# Substitutions in an Antibody Fv Against an ASCH Domain-Containing Protein

The target was an ASCH domain-containing protein from Streptomyces.

Target sequence: MTTLKRALLLSVHPQYAEAILLGTKTVEIRRQRVAVEPGIPLILYGTSPTKALLGAARIATVEVGHPDAIWELHHEHVGVDRVVFDRYVQAAPEVTALGIEEPITFAEPIPLARIRRALEFRPPQSYQYVSDSFVRDLVLRYPVAKELTKLMTESR

Starting antibody Fv, heavy chain (HC) and light chain (LC), each numbered sequentially: VH: EVQLVESGGGLVQPGGSLRLSCAASGFTLSSYWIHWVRQAPGKGLEWVASINPKTGTTSYADSVKGRFTISADTSKNTAYLQMNSLRAEDTAVYYCAREGVDTEYDVGYVIAYLDYWGQGTLVTVSS VL: DIQMTQSPSSLSASVGDRVTITCRASQSIYDSLAWYQQKPGKAPKLLIYSANSLQSGVPSRFSGSRSGTDFTLTISSLQPEDFATYYCQQTYSSRWTFGQGTKVEIK

Here is the predicted structure of the unmutated complex.
Amino acid sequence: MTTLKRALLLSVHPQYAEAILLGTKTVEIRRQRVAVEPGIPLILYGTSPTKALLGAARIATVEVGHPDAIWELHHEHVGVDRVVFDRYVQAAPEVTALGIEEPITFAEPIPLARIRRALEFRPPQSYQYVSDSFVRDLVLRYPVAKELTKLMTESR
Amino acid sequence: EVQLVESGGGLVQPGGSLRLSCAASGFTLSSYWIHWVRQAPGKGLEWVASINPKTGTTSYADSVKGRFTISADTSKNTAYLQMNSLRAEDTAVYYCAREGVDTEYDVGYVIAYLDYWGQGTLVTVSS
Amino acid sequence: DIQMTQSPSSLSASVGDRVTITCRASQSIYDSLAWYQQKPGKAPKLLIYSANSLQSGVPSRFSGSRSGTDFTLTISSLQPEDFATYYCQQTYSSRWTFGQGTKVEIK
């Protein structure tokens, strides 16, 4: 049994965080390269107005490509129409498609106001890596996040 | 600096057609969404249409869908609004506007707004 | 389409007054709302984007806020040059909509 040493914490617009956790959005698009390996745990921070950790998932795939190619492959799974997609990607020559599986919704959101002081947490502008020690501290303080430990453990 | 200049307005009969132009300067048209917004005399603002000049993706208000066509010629740095089957209620000042986006945070979504507007061109649809 | 209901339709106030204009969305639009100022015979001018972010060059007496689907533009100390009509706009959906406008008259 191998404990993963880090997770990806992603700041996500609340509607997309909700769709990911419901399983209706299985691909998240980022305008820049996100250098992560498949299999890494994903922690979802829903941005304003939600401002809370909402749940977790696993990164299944990481694909980098031109926006048109990524749209052609994944449009049924990104949870947005072409207008919204084009607005987000702007003139970026490449985007990252993060394939997402195993969504886990926390029984209650963990509000920023509670975790900011306790864990000295500041939400990232886009994403950040967090250590397994951060995850352990989070789970210790907030039992609603305990299923996150399943994602920190690879199957053998 | 950034400028948008509309032209092509005028008087037209109901059922007629008219093409508006929006000449852009101070920025590259293909890098920004372009919008048409209209304002009937003494009334509020009504969004009409948008285009991404790079990809050709468009969106239209229900009130004009099927009758108006937004387009862009990036080689001329100019956007257009082709208006067909014009009605009296299409009488308005037509503004061209550029879409800005908030890119400070990358949260998988951007919030857009209209940061630069032209001075408008008047379209009057009357018998 | 998402309806934006603005109130009041007009108001009168004195220089120095605090002025509040509200805009209600017919559904959640999160923070995808902009405020514009329009003076007679002129094109609209962006004041606030992303619900509460002040556009460059706009005086700090202007501010925006959100509570649920209710959005507020506040002018903390009204100045003579603030005589104008104000519009909110949702930019959440693929098809954008404006509020009906609020005319601010200086006494």

Everything said here about structure and binding is a model's plausible guess, computed rather than measured at the bench.

## LC Tyr30 to Asn

We began in the first light-chain CDR. In the template, which at this point was the starting design, LC Tyr30 lay against the target's His13, Pro14 and Gln15. The substitution put a smaller, polar Asn there.

This mutant came out far behind in the prediction, so the template stayed as it was. Asn30 kept only the contact with His13, and HC Val107 lost its backbone pairing with that same residue. The likely reason is the loss of the aromatic ring, which had covered more of this surface than a short amide could.

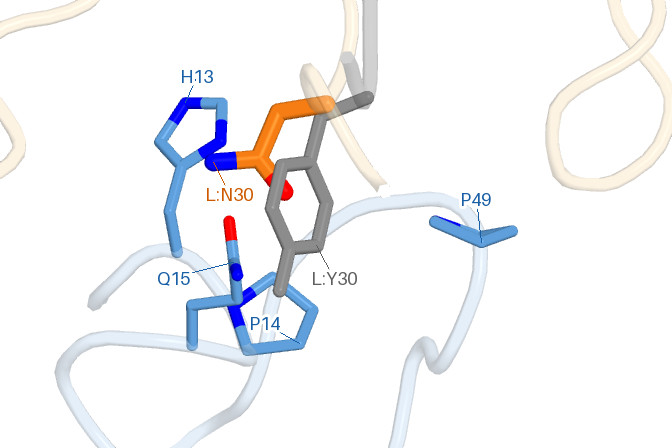
LC Tyr30 to Asn, with the old side chain in gray, the new one in orange and the target's His13, Pro14, Gln15 and Pro49 in blue. The close-ups each come from a single predicted structure, whose polar contacts are dashed; some don't hold up in repeat predictions, and the text doesn't count them.

## HC Thr103 to Leu

Next came the long third CDR of the heavy chain. HC Thr103 sat at the edge of the interface, with only a glancing contact to the target's Arg31. The substitution was Leu, which is larger and nonpolar.

It was predicted to be helpful, and the mutant became the new template. Leu103 still touched Arg31 only lightly, and now grazed Gln90 as well, while the neighboring HC Asp106 came to rest against Arg31. Leu's greater size probably let it reach a little more of the target, though these are small changes.

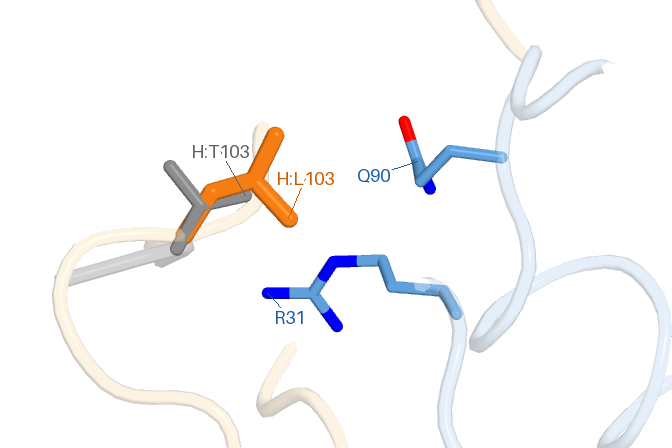
HC Thr103 to Leu, with the target's Arg31 and Gln90.

## LC Trp96 to Phe

LC Trp96, in the third light-chain CDR, lay against the target's Arg87. Phe kept an aromatic ring there, but a smaller one.

The mutant came out behind in the prediction, and the template was kept. Phe96 still met Arg87, so the direct contact survived. Farther off, HC Tyr109 lost its contact with the target's Val84, and LC Asp31 lost a hydrogen bond to Ser48. A plausible reading is that Trp's larger surface suited this spot better.

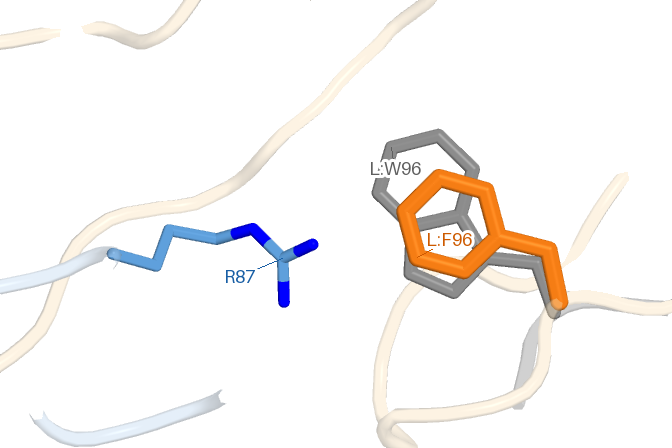
LC Trp96 to Phe, with the target's Arg87.

## LC Ser94 to Gly

Two positions earlier in the same loop, LC Ser94 made a hydrogen bond to the target's Asp81 and sat against Val83. Gly took the side chain away altogether.

The prediction placed this mutant far behind, and the template did not change. Gly94 only brushed Val83 and Arg87. The same two distant contacts vanished as in the Phe96 mutant: HC Tyr109 with Val84, and LC Asp31 with Ser48. With no side chain, Gly could not replace the hydroxyl's hydrogen bond, which may account for part of the drop.

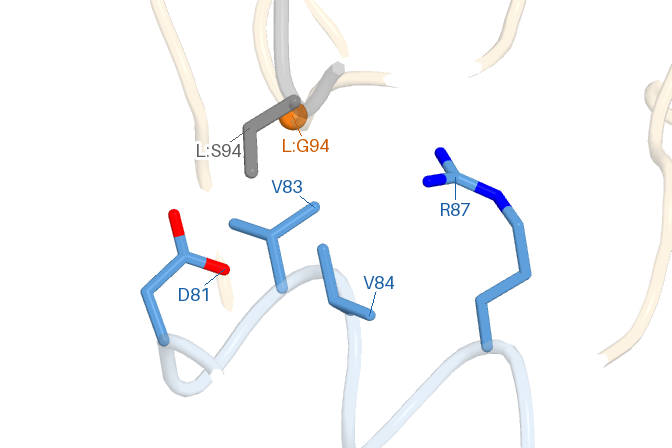
LC Ser94 to Gly, with the target's Asp81, Val83, Val84 and Arg87.

## HC Asp106 to Thr

HC Asp106 was among the busiest residues in the interface. Its backbone hydrogen-bonded to the target's Arg30 and Ser126 and paired with the backbone of Gln125. It also hydrogen-bonded to Tyr88 and lay against Tyr88 and Arg31. Thr is similar in size and polar, but uncharged.

The substitution was predicted to be strongly harmful, and the template stood. The model could not settle on a reliable placement for the mutant, so no new contacts can be read from it. Losing a negative charge beside two arginines is the likeliest cause.

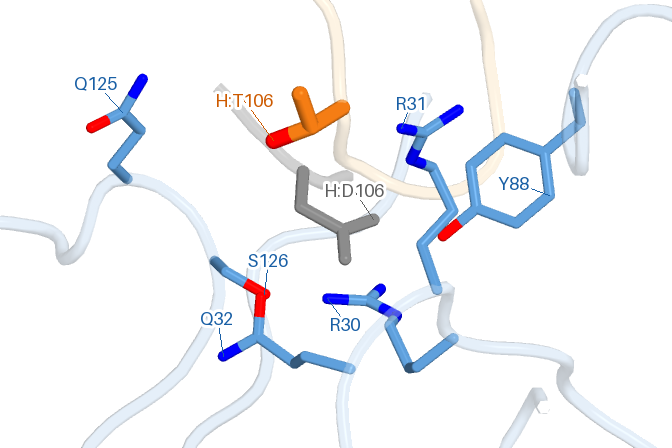
HC Asp106 to Thr, with the target's Arg30, Arg31, Gln32, Tyr88, Gln125 and Ser126.

## HC Thr57 to Gly with HC Tyr109 to Phe

This mutant carried two substitutions. HC Thr57, in the second heavy-chain CDR, hydrogen-bonded to the target's Asp86 and touched Val83; Gly removed its side chain. HC Tyr109 lay against His13, Tyr16 and Val84; Phe kept the ring and dropped the hydroxyl.

Together they came out ahead in the prediction, and the pair was carried forward into the template. Phe109 held all three of Tyr109's contacts, while Gly57 had no lasting contact of its own. Hydrogen bonds from HC Thr55 to Asp86 and from LC Ser94 to Asp81 also disappeared. The contacts therefore do not explain the gain, and it cannot be assigned to either substitution.

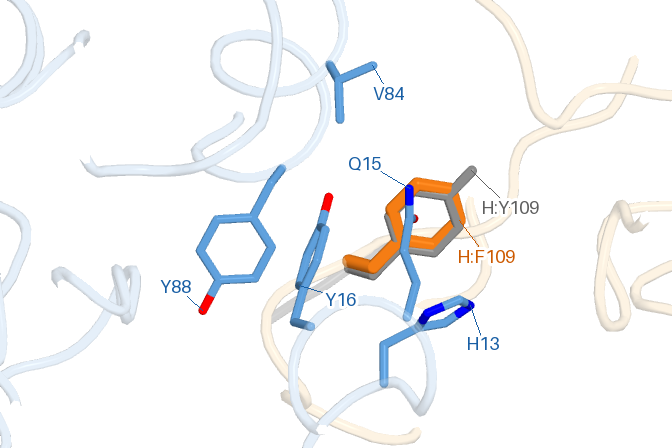
HC Tyr109 to Phe, with the target's His13, Gln15, Tyr16, Val84 and Tyr88.

## HC Asp106 to Leu with LC Tyr30 to Leu

Two positions seen before now changed together, both to Leu. In the current template, HC Asp106 kept its earlier bonds and also formed a salt bridge with the target's Arg31. LC Tyr30 now reached Pro49 as well as His13, Pro14 and Gln15.

The double mutant fell far behind in the prediction, leaving the template in place. Neither Leu was positioned with any certainty. An uncharged side chain cannot form the salt bridge to Arg31, which fits the result, but the share owed to each substitution is unknown.

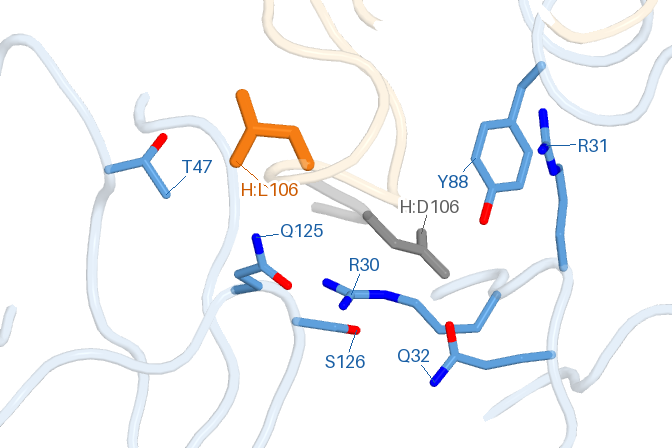
HC Asp106 to Leu, with the target's Arg30, Arg31, Gln32, Thr47, Tyr88, Gln125 and Ser126.

## HC Phe109 to Thr

HC Phe109, a recent arrival in the template, rested against the target's His13, Tyr16 and Val84. Thr replaced the ring with a small, partly polar side chain.

It was predicted to be very harmful, and Phe109 stayed. Thr109 still met His13 and Tyr16 but no longer reached Val84. On the light chain, Tyr30 let go of Pro49 and Asp31 lost its hydrogen bond to Ser48. The missing aromatic bulk is the probable reason.

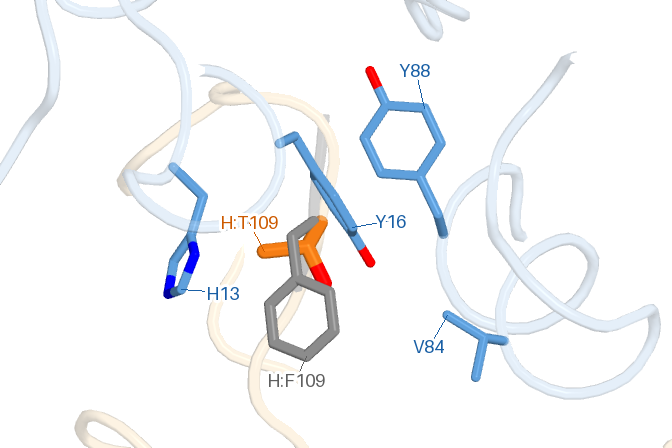
HC Phe109 to Thr, with the target's His13, Tyr16, Val84 and Tyr88.

## LC Trp96 to Tyr

Back at LC Trp96, the contact with the target's Arg87 had become slight in the current template. Tyr offered a smaller ring with a hydroxyl.

Despite that, the mutant came out far behind in the prediction, and the template was unchanged. Tyr96 actually gained at Arg87, lying against it and hydrogen-bonding to it. Elsewhere, HC Phe109 lost Val84 and LC Asp31 lost Ser48. The local contacts do not explain the result, though Tyr, like Phe, has less surface than Trp.

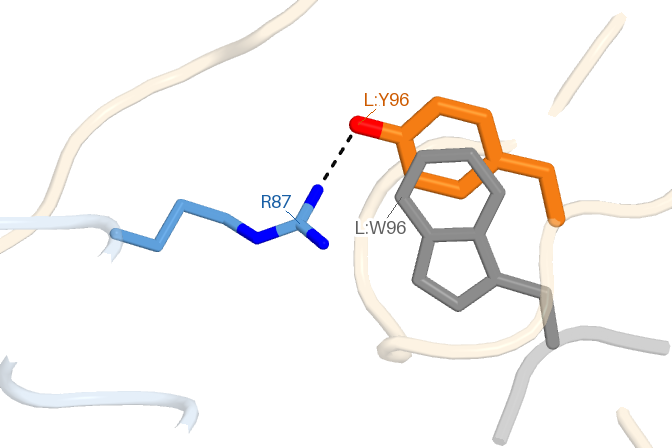
LC Trp96 to Tyr, with the target's Arg87.

## HC Ala112 to Tyr

HC Ala112, near the end of the third CDR, made a small contact with the target's Arg87. Tyr brought a much larger side chain to the same place.

The prediction put this mutant far behind, so Ala112 remained. Tyr112 did touch Arg87, and HC Val107 and HC Ile111 gained contacts with Arg30 and His13. Against that, HC Trp33 came away from Val83 and Asp86, and HC Asp106 from Ser126. Tyr was probably too bulky for this position.

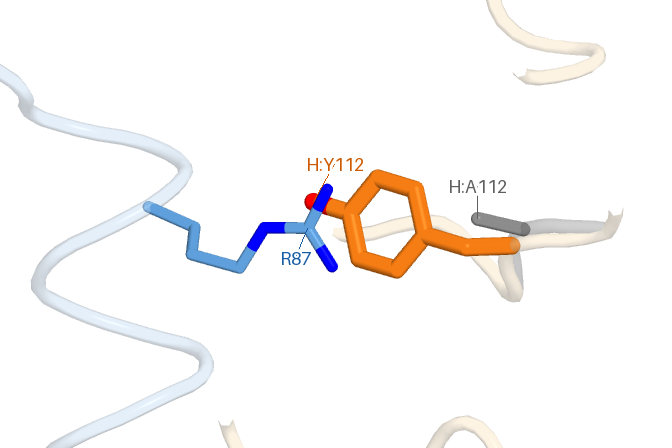
HC Ala112 to Tyr, with the old binder laid onto the new pose and the target's Arg87 shown.

## HC Val110 to Ser

HC Val110 sat against the target's Arg87 and Tyr88. Ser is smaller and polar.

This substitution came out behind in the prediction, and the template held. The whole binder shifted on the target, leaving Ser110 with only faint contact to His13 and Tyr16. HC Phe109 found Ile29 and Val78, but HC Trp33 lost Val83 and Asp86, and HC Glu99 no longer lay against Arg87. The loss of Val's nonpolar surface is a reasonable suspect.

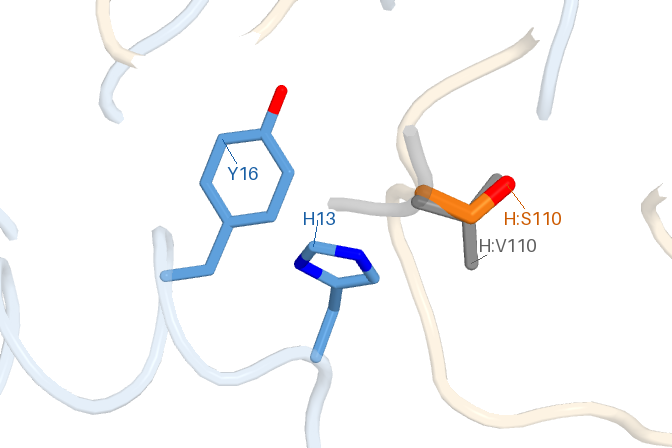
HC Val110 to Ser, with the old binder laid onto the new pose and the target's His13 and Tyr16 shown.

## HC Val101 to Leu with HC Asp106 to Pro

Another pair followed. HC Val101 only skimmed the target's Arg87 and Gln90, and Leu enlarged it slightly. HC Asp106, with its salt bridge to Arg31 and its backbone bonds to Arg30, Gln125 and Ser126, became Pro.

The pair was predicted to be severely harmful, and the template was retained. The model offered no dependable position for either new residue. Pro has neither the acid nor a backbone NH, which makes it a poor stand-in for Asp, but the effect of Leu101 remains unresolved.

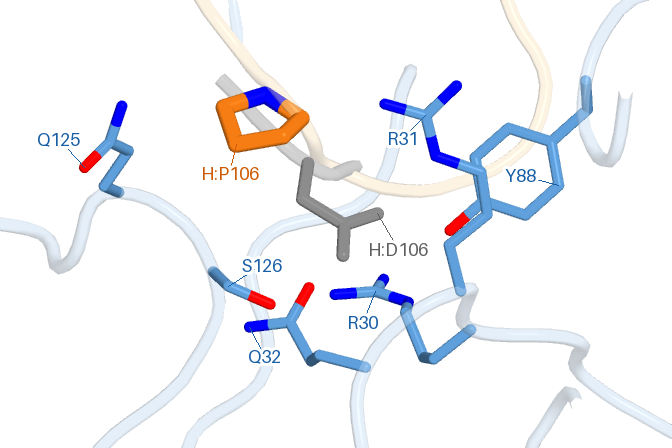
HC Asp106 to Pro, with the target's Arg30, Arg31, Gln32, Tyr88, Gln125 and Ser126.

## HC Val107 to Ser

HC Val107 lay against the target's Ser11, Val12, His13 and Thr47, and its backbone paired with that of His13. Ser made the side chain smaller and polar.

The mutant came out ahead in the prediction and became the new template. Ser107 kept the backbone pairing and every neighbor except Ser11, while HC Asp106 lost its backbone bond to Ser126. The contact list does not account for the gain; perhaps a polar side chain simply suits the polar residues nearby.

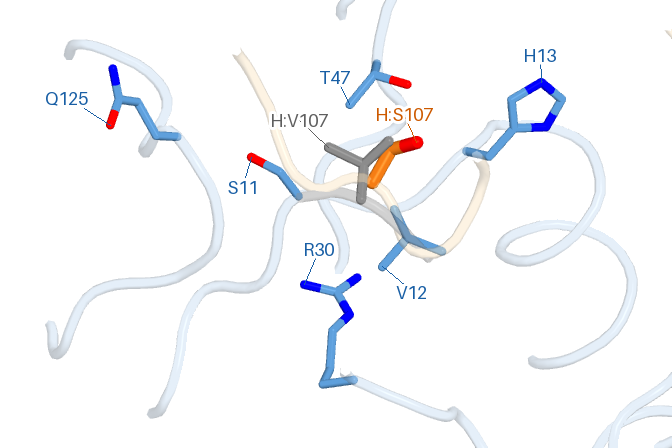
HC Val107 to Ser, with the target's Ser11, Val12, His13, Arg30, Thr47 and Gln125.

## HC Gly108 to Ala

HC Gly108 lightly touched the target's Tyr16, Glu28, Ile29, Arg30 and Tyr88. Ala added a single methyl group.

Even so, it was predicted to be greatly harmful, and Gly108 was kept. No trustworthy placement emerged for Ala108. With so many target residues close by, there may be no room for a side chain.

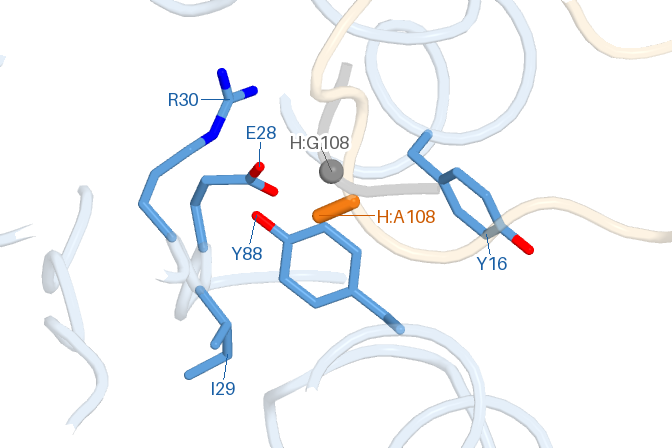
HC Gly108 to Ala, with the target's Tyr16, Glu28, Ile29, Arg30 and Tyr88.

## HC Lys54 to Tyr with HC Gly108 to Lys

The last mutant paired HC Lys54, which lay against the target's Ala91, with HC Gly108 again. Lys54 became Tyr, and Gly108 became a long, charged Lys.

It came out far behind in the prediction, and the template survived. Neither new side chain could be located with confidence. Lys108 would face the same crowding suspected for Ala108, and its positive charge would sit near Arg30. The part played by Tyr54 cannot be separated out.

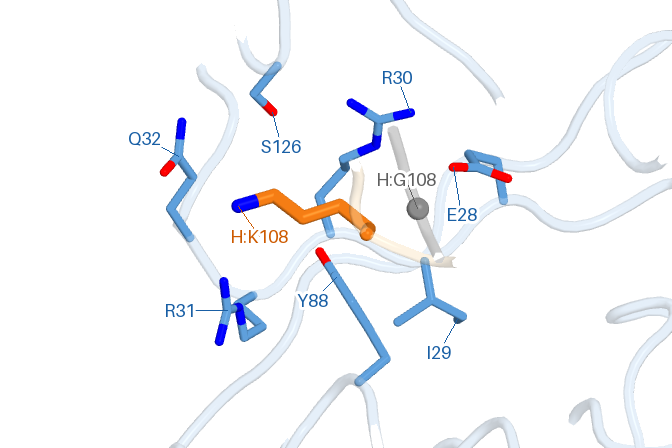
HC Gly108 to Lys, with the target's Glu28, Ile29, Arg30, Arg31, Gln32, Tyr88 and Ser126.

## The final design

The best design overall was therefore the Ser107 mutant, which also carried HC Leu103, Gly57 and Phe109. It was predicted to be far ahead of the starting design.

Final sequence: VH: EVQLVESGGGLVQPGGSLRLSCAASGFTLSSYWIHWVRQAPGKGLEWVASINPKTGGTSYADSVKGRFTISADTSKNTAYLQMNSLRAEDTAVYYCAREGVDLEYDSGFVIAYLDYWGQGTLVTVSS VL: DIQMTQSPSSLSASVGDRVTITCRASQSIYDSLAWYQQKPGKAPKLLIYSANSLQSGVPSRFSGSRSGTDFTLTISSLQPEDFATYYCQQTYSSRWTFGQGTKVEIK

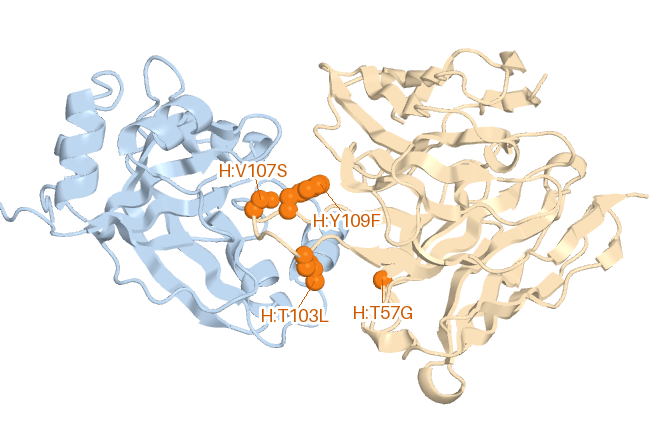
The whole final complex, with the target in pale blue, the binder in pale orange and the side chains that differ from the start as orange spheres.

## What this target wants from a binder

The predictions favor a third heavy-chain CDR that keeps Asp at 106, beside the target's Arg30 and Arg31. Thr failed there alone, and Leu and Pro failed in company. They favor an aromatic residue at HC 109, against His13, Tyr16 and Val84; Phe served well, though its edge over Tyr was never isolated. HC 108 should stay Gly, HC 110 nonpolar and HC 112 small. Ser suited HC 107, where the backbone pairing with His13 persisted, and Leu suited the rim at HC 103.

On the light chain, they favor Tyr at 30, over His13, Pro14 and Gln15, and Trp at 96, near Arg87, rather than a smaller ring. Ser at 94 looked better than Gly, although its bond to Asp81 was absent from a later, better-ranked template. HC 54, 57 and 101 changed only alongside other positions, so their preferences remain open.

What to avoid, on these predictions, is removing the acid at HC 106, trimming the aromatic side chains that cover the target, or adding bulk at HC 108 and 112.